Target: Type II toxin-antitoxin system RelE/ParE family toxin, from Bacteroides.

Target sequence: MQVEWKKQAQREVRAVVIYSVEHFGERTALLFYQKIKMWAERLVIHPELGSPEPLLAGRKRLYRSLIVHEHHKLIYYIDEIRQIVYITDLWDMRREPSRLSKRLK

Starting minibinder sequence: MTRAEFLVDLLILDLAPADDPALEKYAKKLKKSKKFNKALAKAVAKALNSDGDDGGMDDADKLVKAIKKFPMPKKVKKAMIKFIKRVLN

Co-folded model of the target and the binder:
Amino acid sequence: MQVEWKKQAQREVRAVVIYSVEHFGERTALLFYQKIKMWAERLVIHPELGSPEPLLAGRKRLYRSLIVHEHHKLIYYIDEIRQIVYITDLWDMRREPSRLSKRLK
Amino acid sequence: MTRAEFLVDLLILDLAPADDPALEKYAKKLKKSKKFNKALAKAVAKALNSDGDDGGMDDADKLVKAIKKFPMPKKVKKAMIKFIKRVLN
Repeated sequence: MQVEWKKQAQREVRAVVIYSVEHFGERTALLFYQKIKMWAERLVIHPELGSPEPLLAGRKRLYRSLIVHEHHKLIYYIDEIRQIVYITDLWDMRREPSRLSKRLK
Repeated sequence: MTRAEFLVDLLILDLAPADDPALEKYAKKLKKSKKFNKALAKAVAKALNSDGDDGGMDDADKLVKAIKKFPMPKKVKKAMIKFIKRVLN
């Protein structure tokens, strides 16, 4: 199983980590990024570790989420044929839920 | 992970979603070549730990100097230097 980060997820990680560097310091940002990376790597071994995402229920694609930090979760889906976990978003759970629905099909 | 590894990952992450085909292509090259990625991380680590000729030089200036010397396309170096100045200044 491989993990692939879609462009939107990459942009969100970049934005959140830069924000953390600027507001909480480089060390805090490093630990945050390291935790995100560690959880993403665990999806290689345990792709069903995250639960189905309620905010994206009823879609043709089964989105899952995995809490990776106090206020953040990874949004992803599994392509069983290609053996790829596609990480589609890093979502701040404090945001209005409709914003996540609008960003993903 | 080390500070140098973290900063290299961020430099690559900044290139990847740049909406510039040349930068995106190079970011993919860096991700595929673990040897090149490690060489860049080693150069970054060496620069950050250097107190030599630069005497009191801040981390952003140390990184910029190291990036300028590393064998990468000019466009890639320019993008990385811009990012360094943003996040370390």

Every structure and binding outcome described here was predicted by computation, and none was measured.

The first design carried L10R, in helix 1 of the binder, where Leu10 rested against the target's Val17. Predicted binding was greatly reduced relative to the starting sequence, which remained the reference. The variant could not be placed reliably on the target, so there were no new contacts to interpret. A valine offers nothing to compensate a charge, and the long, charged arginine probably could not be accommodated at this hydrophobic contact.

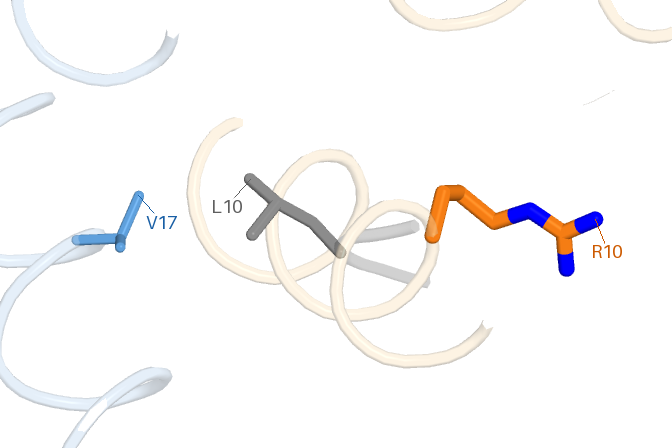
The L10R mutation beside target Val17, with the old side chain in gray, the new one in orange and the target residue in blue. Dashes in these pictures mark polar contacts in a single prediction; the text counts only contacts that most of the models share.

R86H changed a residue in binder helix 5, where Arg86 formed a salt bridge with the target's Glu22 while lying near the like charge of its Arg14. The mutation left predicted binding essentially unchanged and was not kept. His86 made no consistent contact with the target. Losing an attraction and a repulsion together may have balanced out, or neither may have mattered much.

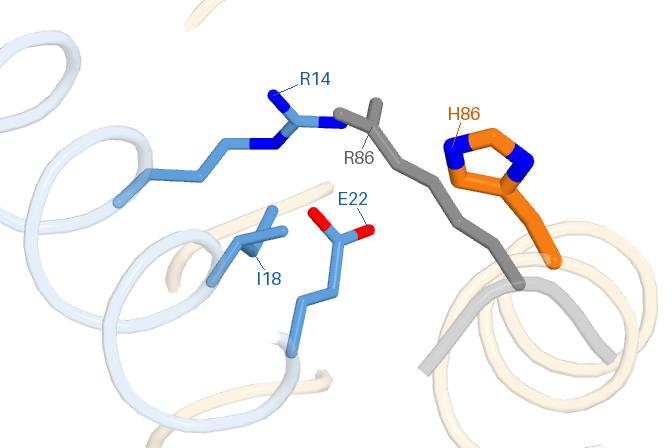
The R86H mutation, shown with target Arg14, Ile18 and Glu22.

In binder helix 3, F36L replaced a phenylalanine that had no consistent contact with the target. Predicted binding improved, and this design became the reference. Leu36 did not engage the target either, but contacts shifted along helix 1: binder Phe6 reached target Glu26, and binder Leu13 met target Tyr33 while leaving Gln10 and Arg14. The smaller side chain may have altered how the binder's helices settled together, although the contacts alone did not explain the gain.

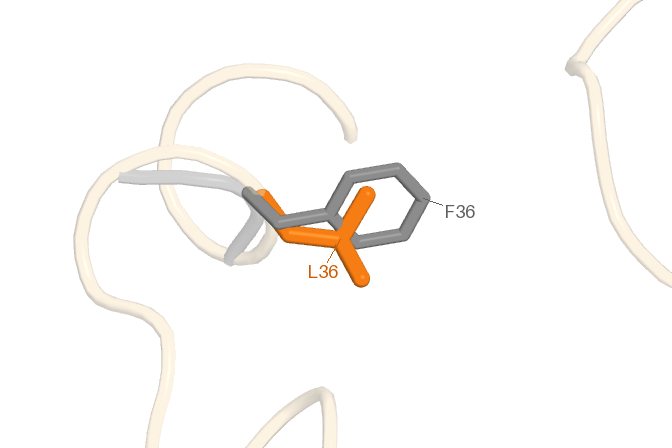
The F36L mutation, with no target residue near enough to be drawn.

D9L replaced an aspartate in binder helix 1 that lay against the target's Tyr33, hydrogen-bonded to it and formed a salt bridge with target Lys37. Predicted binding was sharply reduced, and Asp9 was retained. No dependable bound arrangement emerged for the variant. Leucine is branched much like aspartate, but its side chain can neither accept a hydrogen bond nor pair with lysine, which suggested that the site depended on polar chemistry.

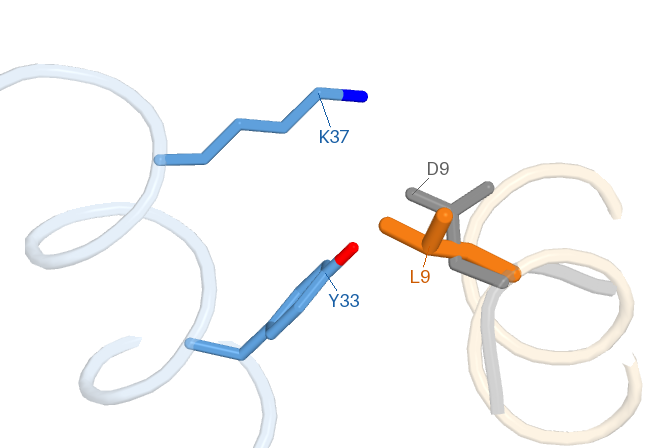
The D9L variant laid onto the reference pose, with target Tyr33 and Lys37.

The next design introduced F83L in binder helix 5, where Phe83 leaned on the target's Ile18. The result was improved predicted binding, so the reference now carried both F36L and F83L. Leu83 preserved the contact with Ile18, and binder Phe6 additionally reached target Val21. An aromatic ring was apparently unnecessary here, and the smaller aliphatic side chain may have let the neighboring surfaces fit together more comfortably.

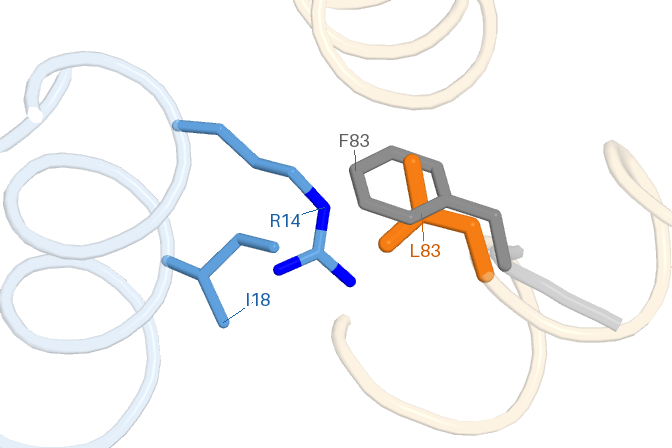
The F83L mutation, shown with target Arg14 and Ile18.

F6I altered binder helix 1 where Phe6 sat among the target's Val17, Val21, Glu26, Ala29, Leu30 and Tyr33. Predicted binding was greatly reduced, and the reference stood. The prediction did not settle on a trustworthy placement for this binder. Isoleucine is hydrophobic too, but it is shorter and branches close to the backbone, so it probably could not fill the broad patch that the flat ring had covered.

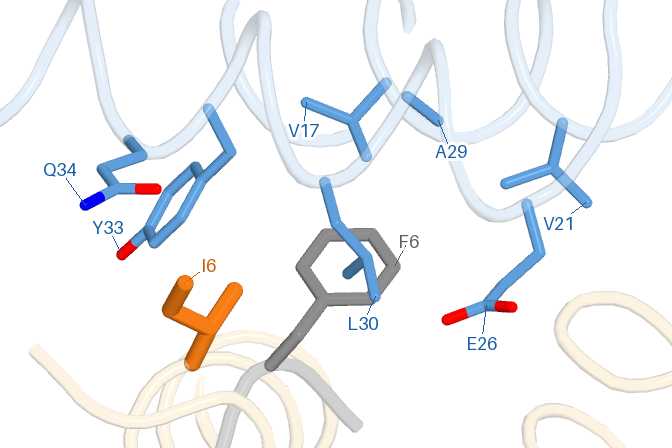
The F6I mutation among target Val17, Val21, Glu26, Ala29, Leu30, Tyr33 and Gln34.

D9L was then made on the reference that included Leu83, again removing the aspartate that engaged the target's Tyr33 and Lys37. As before, predicted binding was much reduced, and the mutation was dropped. The variant again lacked a reliable position on the target. The change in helix 5 evidently did not make up for the missing polar interactions in helix 1.

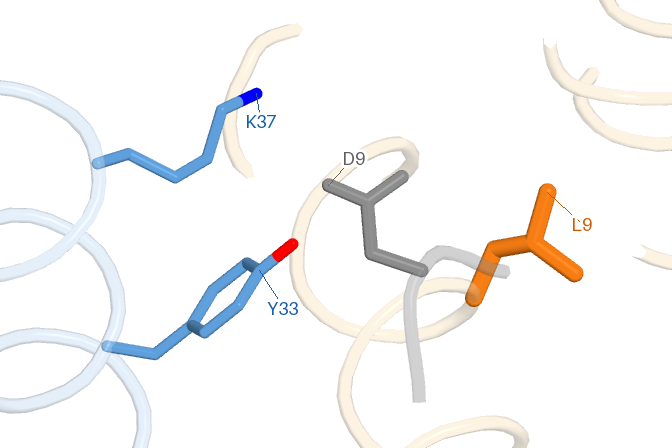
The D9L variant laid onto the pose of the Leu83 reference, with target Tyr33 and Lys37.

D9S put a small polar residue at the same binder position, in place of the aspartate's hydrogen bond to target Tyr33 and salt bridge to target Lys37. This design also showed a large reduction in predicted binding and was set aside. Ser9 still touched Tyr33, but both polar interactions were gone, and binder Pro17 lost contact with target Gln10. Taken with the leucine results, this pointed to a need for the carboxylate's charge and reach, though no variant separated the hydrogen bond from the salt bridge.

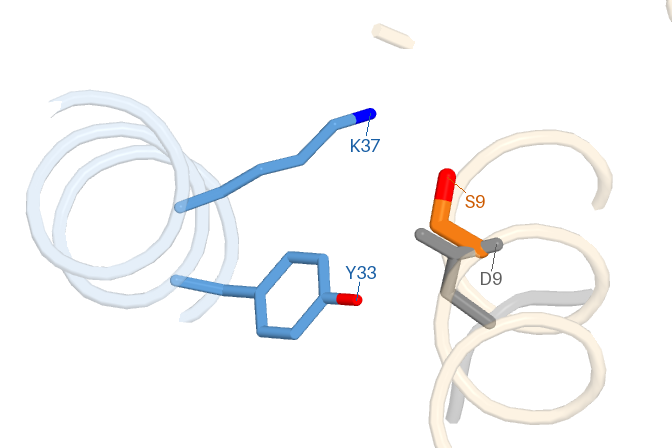
The D9S mutation, shown with target Tyr33 and Lys37.

K31E reversed a charge in binder helix 2, where Lys31 only grazed the target's Gln10 in the reference. Predicted binding was strongly reduced, so the lysine stayed. Glu31 had no lasting target contact, and the binder adopted a different pose. Losing so slight a contact seemed too little to account for this. The added negative charge may instead have disturbed the binder's own electrostatics or favored another orientation.

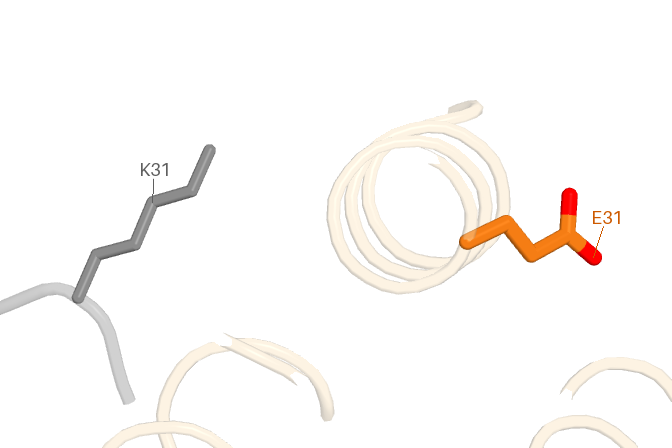
The K31E mutation, with the old binder laid onto the new pose and no target residue close enough to be drawn.

A16L enlarged an alanine in binder helix 1 that made only a glancing contact with the target's Gln10. Predicted binding was about the same, and the reference kept Ala16. Leu16 lay more fully against Gln10, while the neighboring binder Pro17 lost its contact with that residue. One contact seemed simply to have been traded for another.

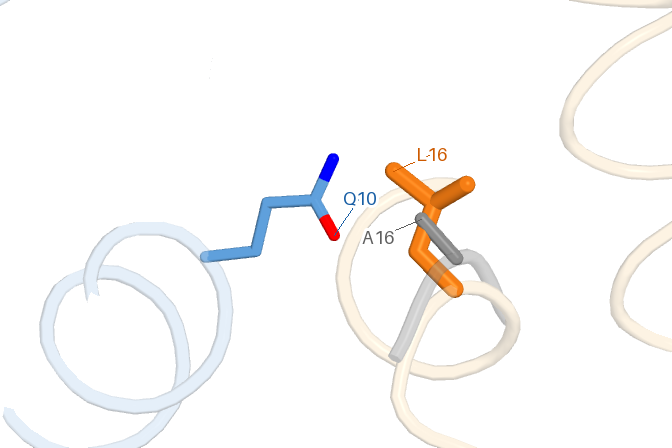
The A16L mutation beside target Gln10.

P17T replaced the proline near the end of binder helix 1, which contacted the target's Gln10 and Arg11. With this mutation predicted binding improved, and it joined F36L and F83L in the reference. Thr17 kept the same partners. Nearby, binder Leu13 regained target Gln10 and left Tyr33, binder Asp14 settled against target Arg14, and binder Lys31 hydrogen-bonded to target Gln10. Proline lacks the backbone amide hydrogen used in helical bonding, so replacing it may have relaxed the helix end and positioned its neighbors better.

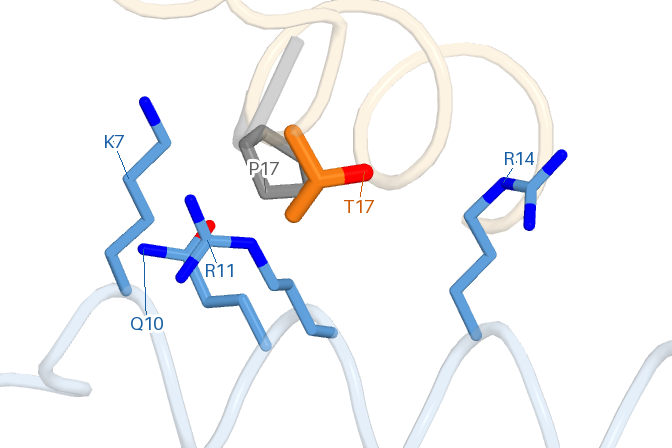
The P17T mutation, shown with target Lys7, Gln10, Arg11 and Arg14.

Near the binder's C terminus, L88H replaced a helix 5 leucine that just brushed the target's Glu26. Predicted binding was effectively unchanged, and the mutation was not carried forward. His88 formed a hydrogen bond to Glu26, and binder Val87 gained contact with target Val21. A hydrogen bond at the rim of an interface competes with water, which may be why it added so little.

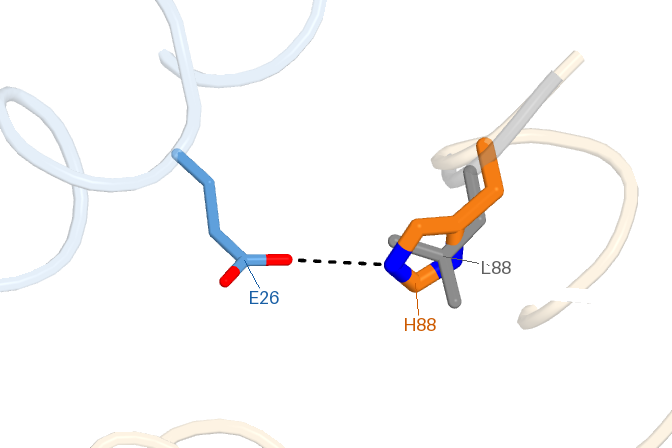
The L88H mutation beside target Glu26.

A16Q returned to binder Ala16, which now lightly touched the target's Lys7 and Gln10. There was no clear change in predicted binding, and the reference held. Gln16 rested against Gln10, but the hydrogen bond from binder Lys31 to that residue disappeared. As with leucine, a longer side chain here appeared to gain access to Gln10 at another binder residue's expense.

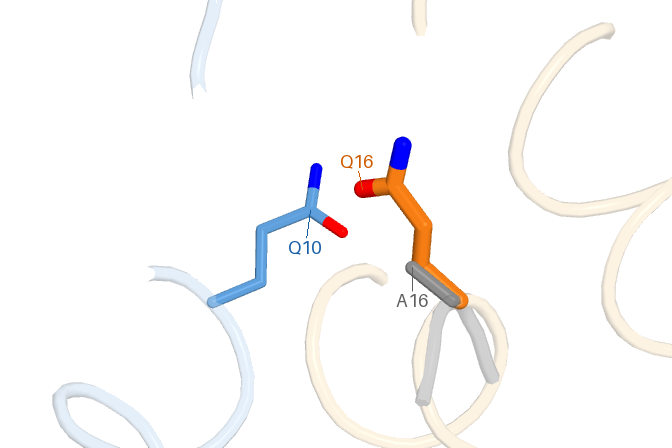
The A16Q mutation beside target Gln10.

V87I slightly lengthened a side chain in binder helix 5 that sat against the target's Ile18. Predicted binding stayed about level, and Val87 was retained. Ile87 made only marginal contact with target Ile18 and Val21. The extra carbon did not produce a closer fit, which suggested that there was no cavity here for it to fill.

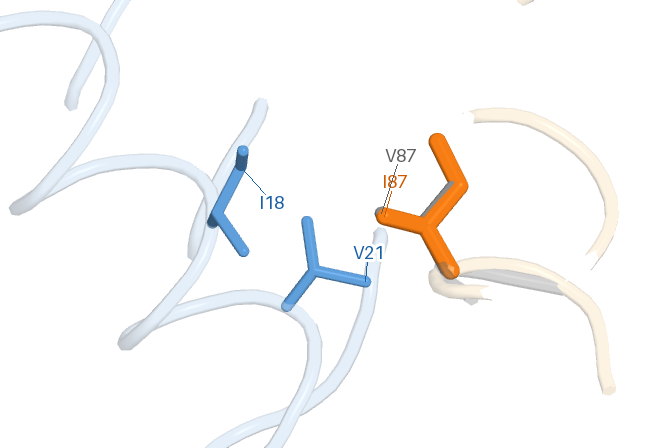
The V87I mutation, shown with target Ile18 and Val21.

T17F placed an aromatic ring where binder Thr17 contacted the target's Gln10 and Arg11. Predicted binding was reduced, and the threonine remained. Phe17 spread across target Lys7, Gln10, Arg11 and Arg14, and binder Arg86 and Val87 gained packing against target Glu22 and Val21, respectively. However, binder Leu13 and Asp14 lost their packing against target Gln10 and Arg14, and binder Asp19 lost its salt bridge to target Lys7. The bulky ring probably crowded a polar, positively charged surface and displaced interactions better suited to it.

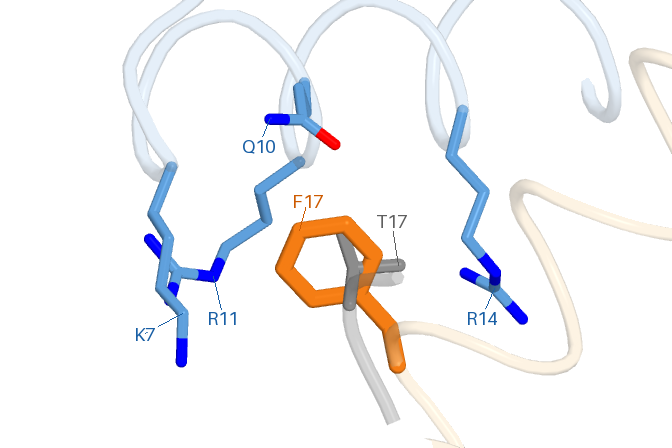
The T17F mutation, shown with target Lys7, Gln10, Arg11 and Arg14.

L88K introduced a positive charge where binder Leu88 skimmed the target's Glu26. It left predicted binding much as it was and was not adopted. Lys88 formed a salt bridge with Glu26, while binder Arg3 lost its packing against the same glutamate. The two basic residues may have competed for one partner, and together with the histidine result this suggested that Glu26 had little more to offer.

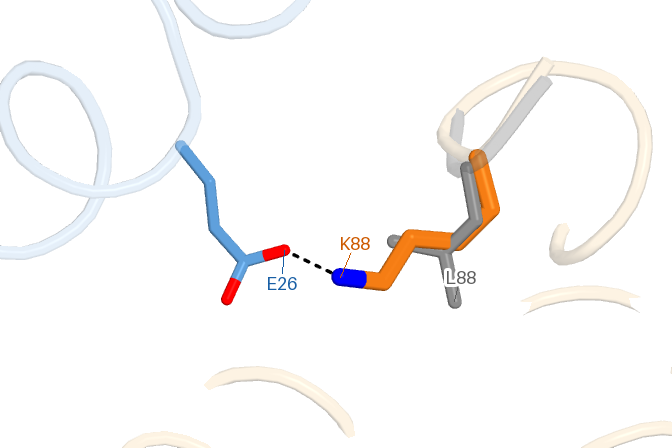
The L88K mutation beside target Glu26.

R86E reversed the charge of binder Arg86, which still paired with the target's Glu22 and lay near its Arg14. Predicted binding was approximately unchanged, so the reference stayed. Glu86 lost the salt bridge and sat close to the like charge of Glu22. Since histidine and glutamate were both tolerated, this position probably contributed little on balance.

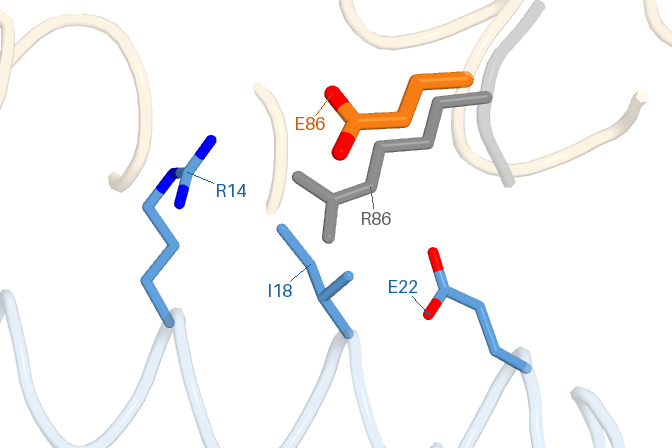
The R86E mutation, shown with target Arg14, Ile18 and Glu22.

K31S shortened the lysine in binder helix 2, which in this reference hydrogen-bonded to the target's Gln10. Predicted binding showed no real change, and the mutation was not kept. Ser31 had no persistent contact with the target, so the hydrogen bond appeared dispensable. This supported the idea that K31E had suffered from its negative charge more than from the loss of lysine, although the two mutations were made on different references.

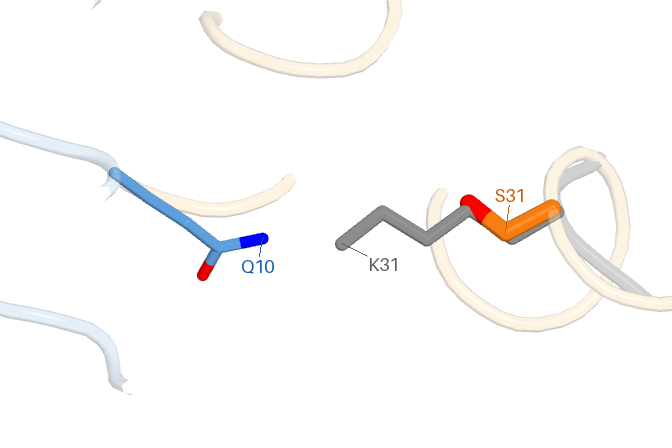
The K31S mutation beside target Gln10.

The best design overall combined F36L, F83L and P17T. Its predicted binding was greatly improved over the start, and its interface was modelled with confidence.

Final minibinder sequence: MTRAEFLVDLLILDLATADDPALEKYAKKLKKSKKLNKALAKAVAKALNSDGDDGGMDDADKLVKAIKKFPMPKKVKKAMIKLIKRVLN

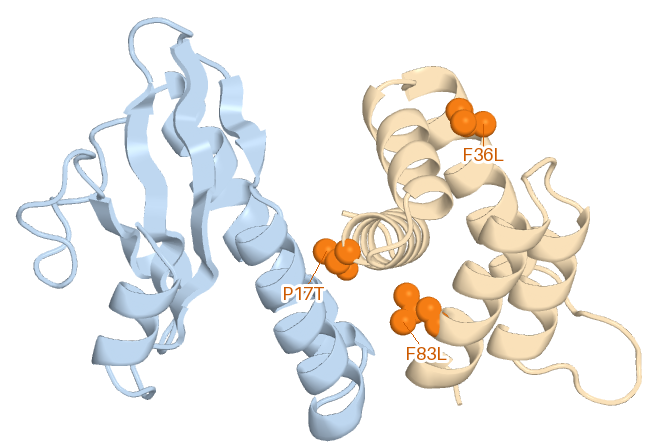
The whole final complex, with the target in pale blue, the binder in pale orange and the side chains that differ from the start as orange spheres.

The predictions favored a binder whose helix 1 carried the interface. They called for a broad aromatic side chain at position 6 against the target patch around Val17, Ala29, Leu30 and Tyr33, a hydrophobic leucine at position 10 against target Val17, and a carboxylate at position 9 for target Tyr33 and Lys37. Binder Asp14, Asp19 and Glu24 complemented the target's basic stretch of Lys7, Arg11 and Arg14. These acidic residues, like binder Met1, Arg3 and Leu13, made contacts in the final model but were never mutated, so their importance remained untested.

Around that core, the predictions preferred moderately sized side chains: threonine at binder position 17 beside target Gln10 and Arg11, leucine at 83 against target Ile18, and leucine at 36, away from direct contact. Binder positions 16, 86, 87 and 88 tolerated the substitutions tried without benefiting, even when a new hydrogen bond or salt bridge appeared. The changes to avoid, by these predictions, were a positive charge at position 10, a smaller branched residue at 6, loss of the carboxylate at 9, a negative charge at 31 and a bulky ring at 17.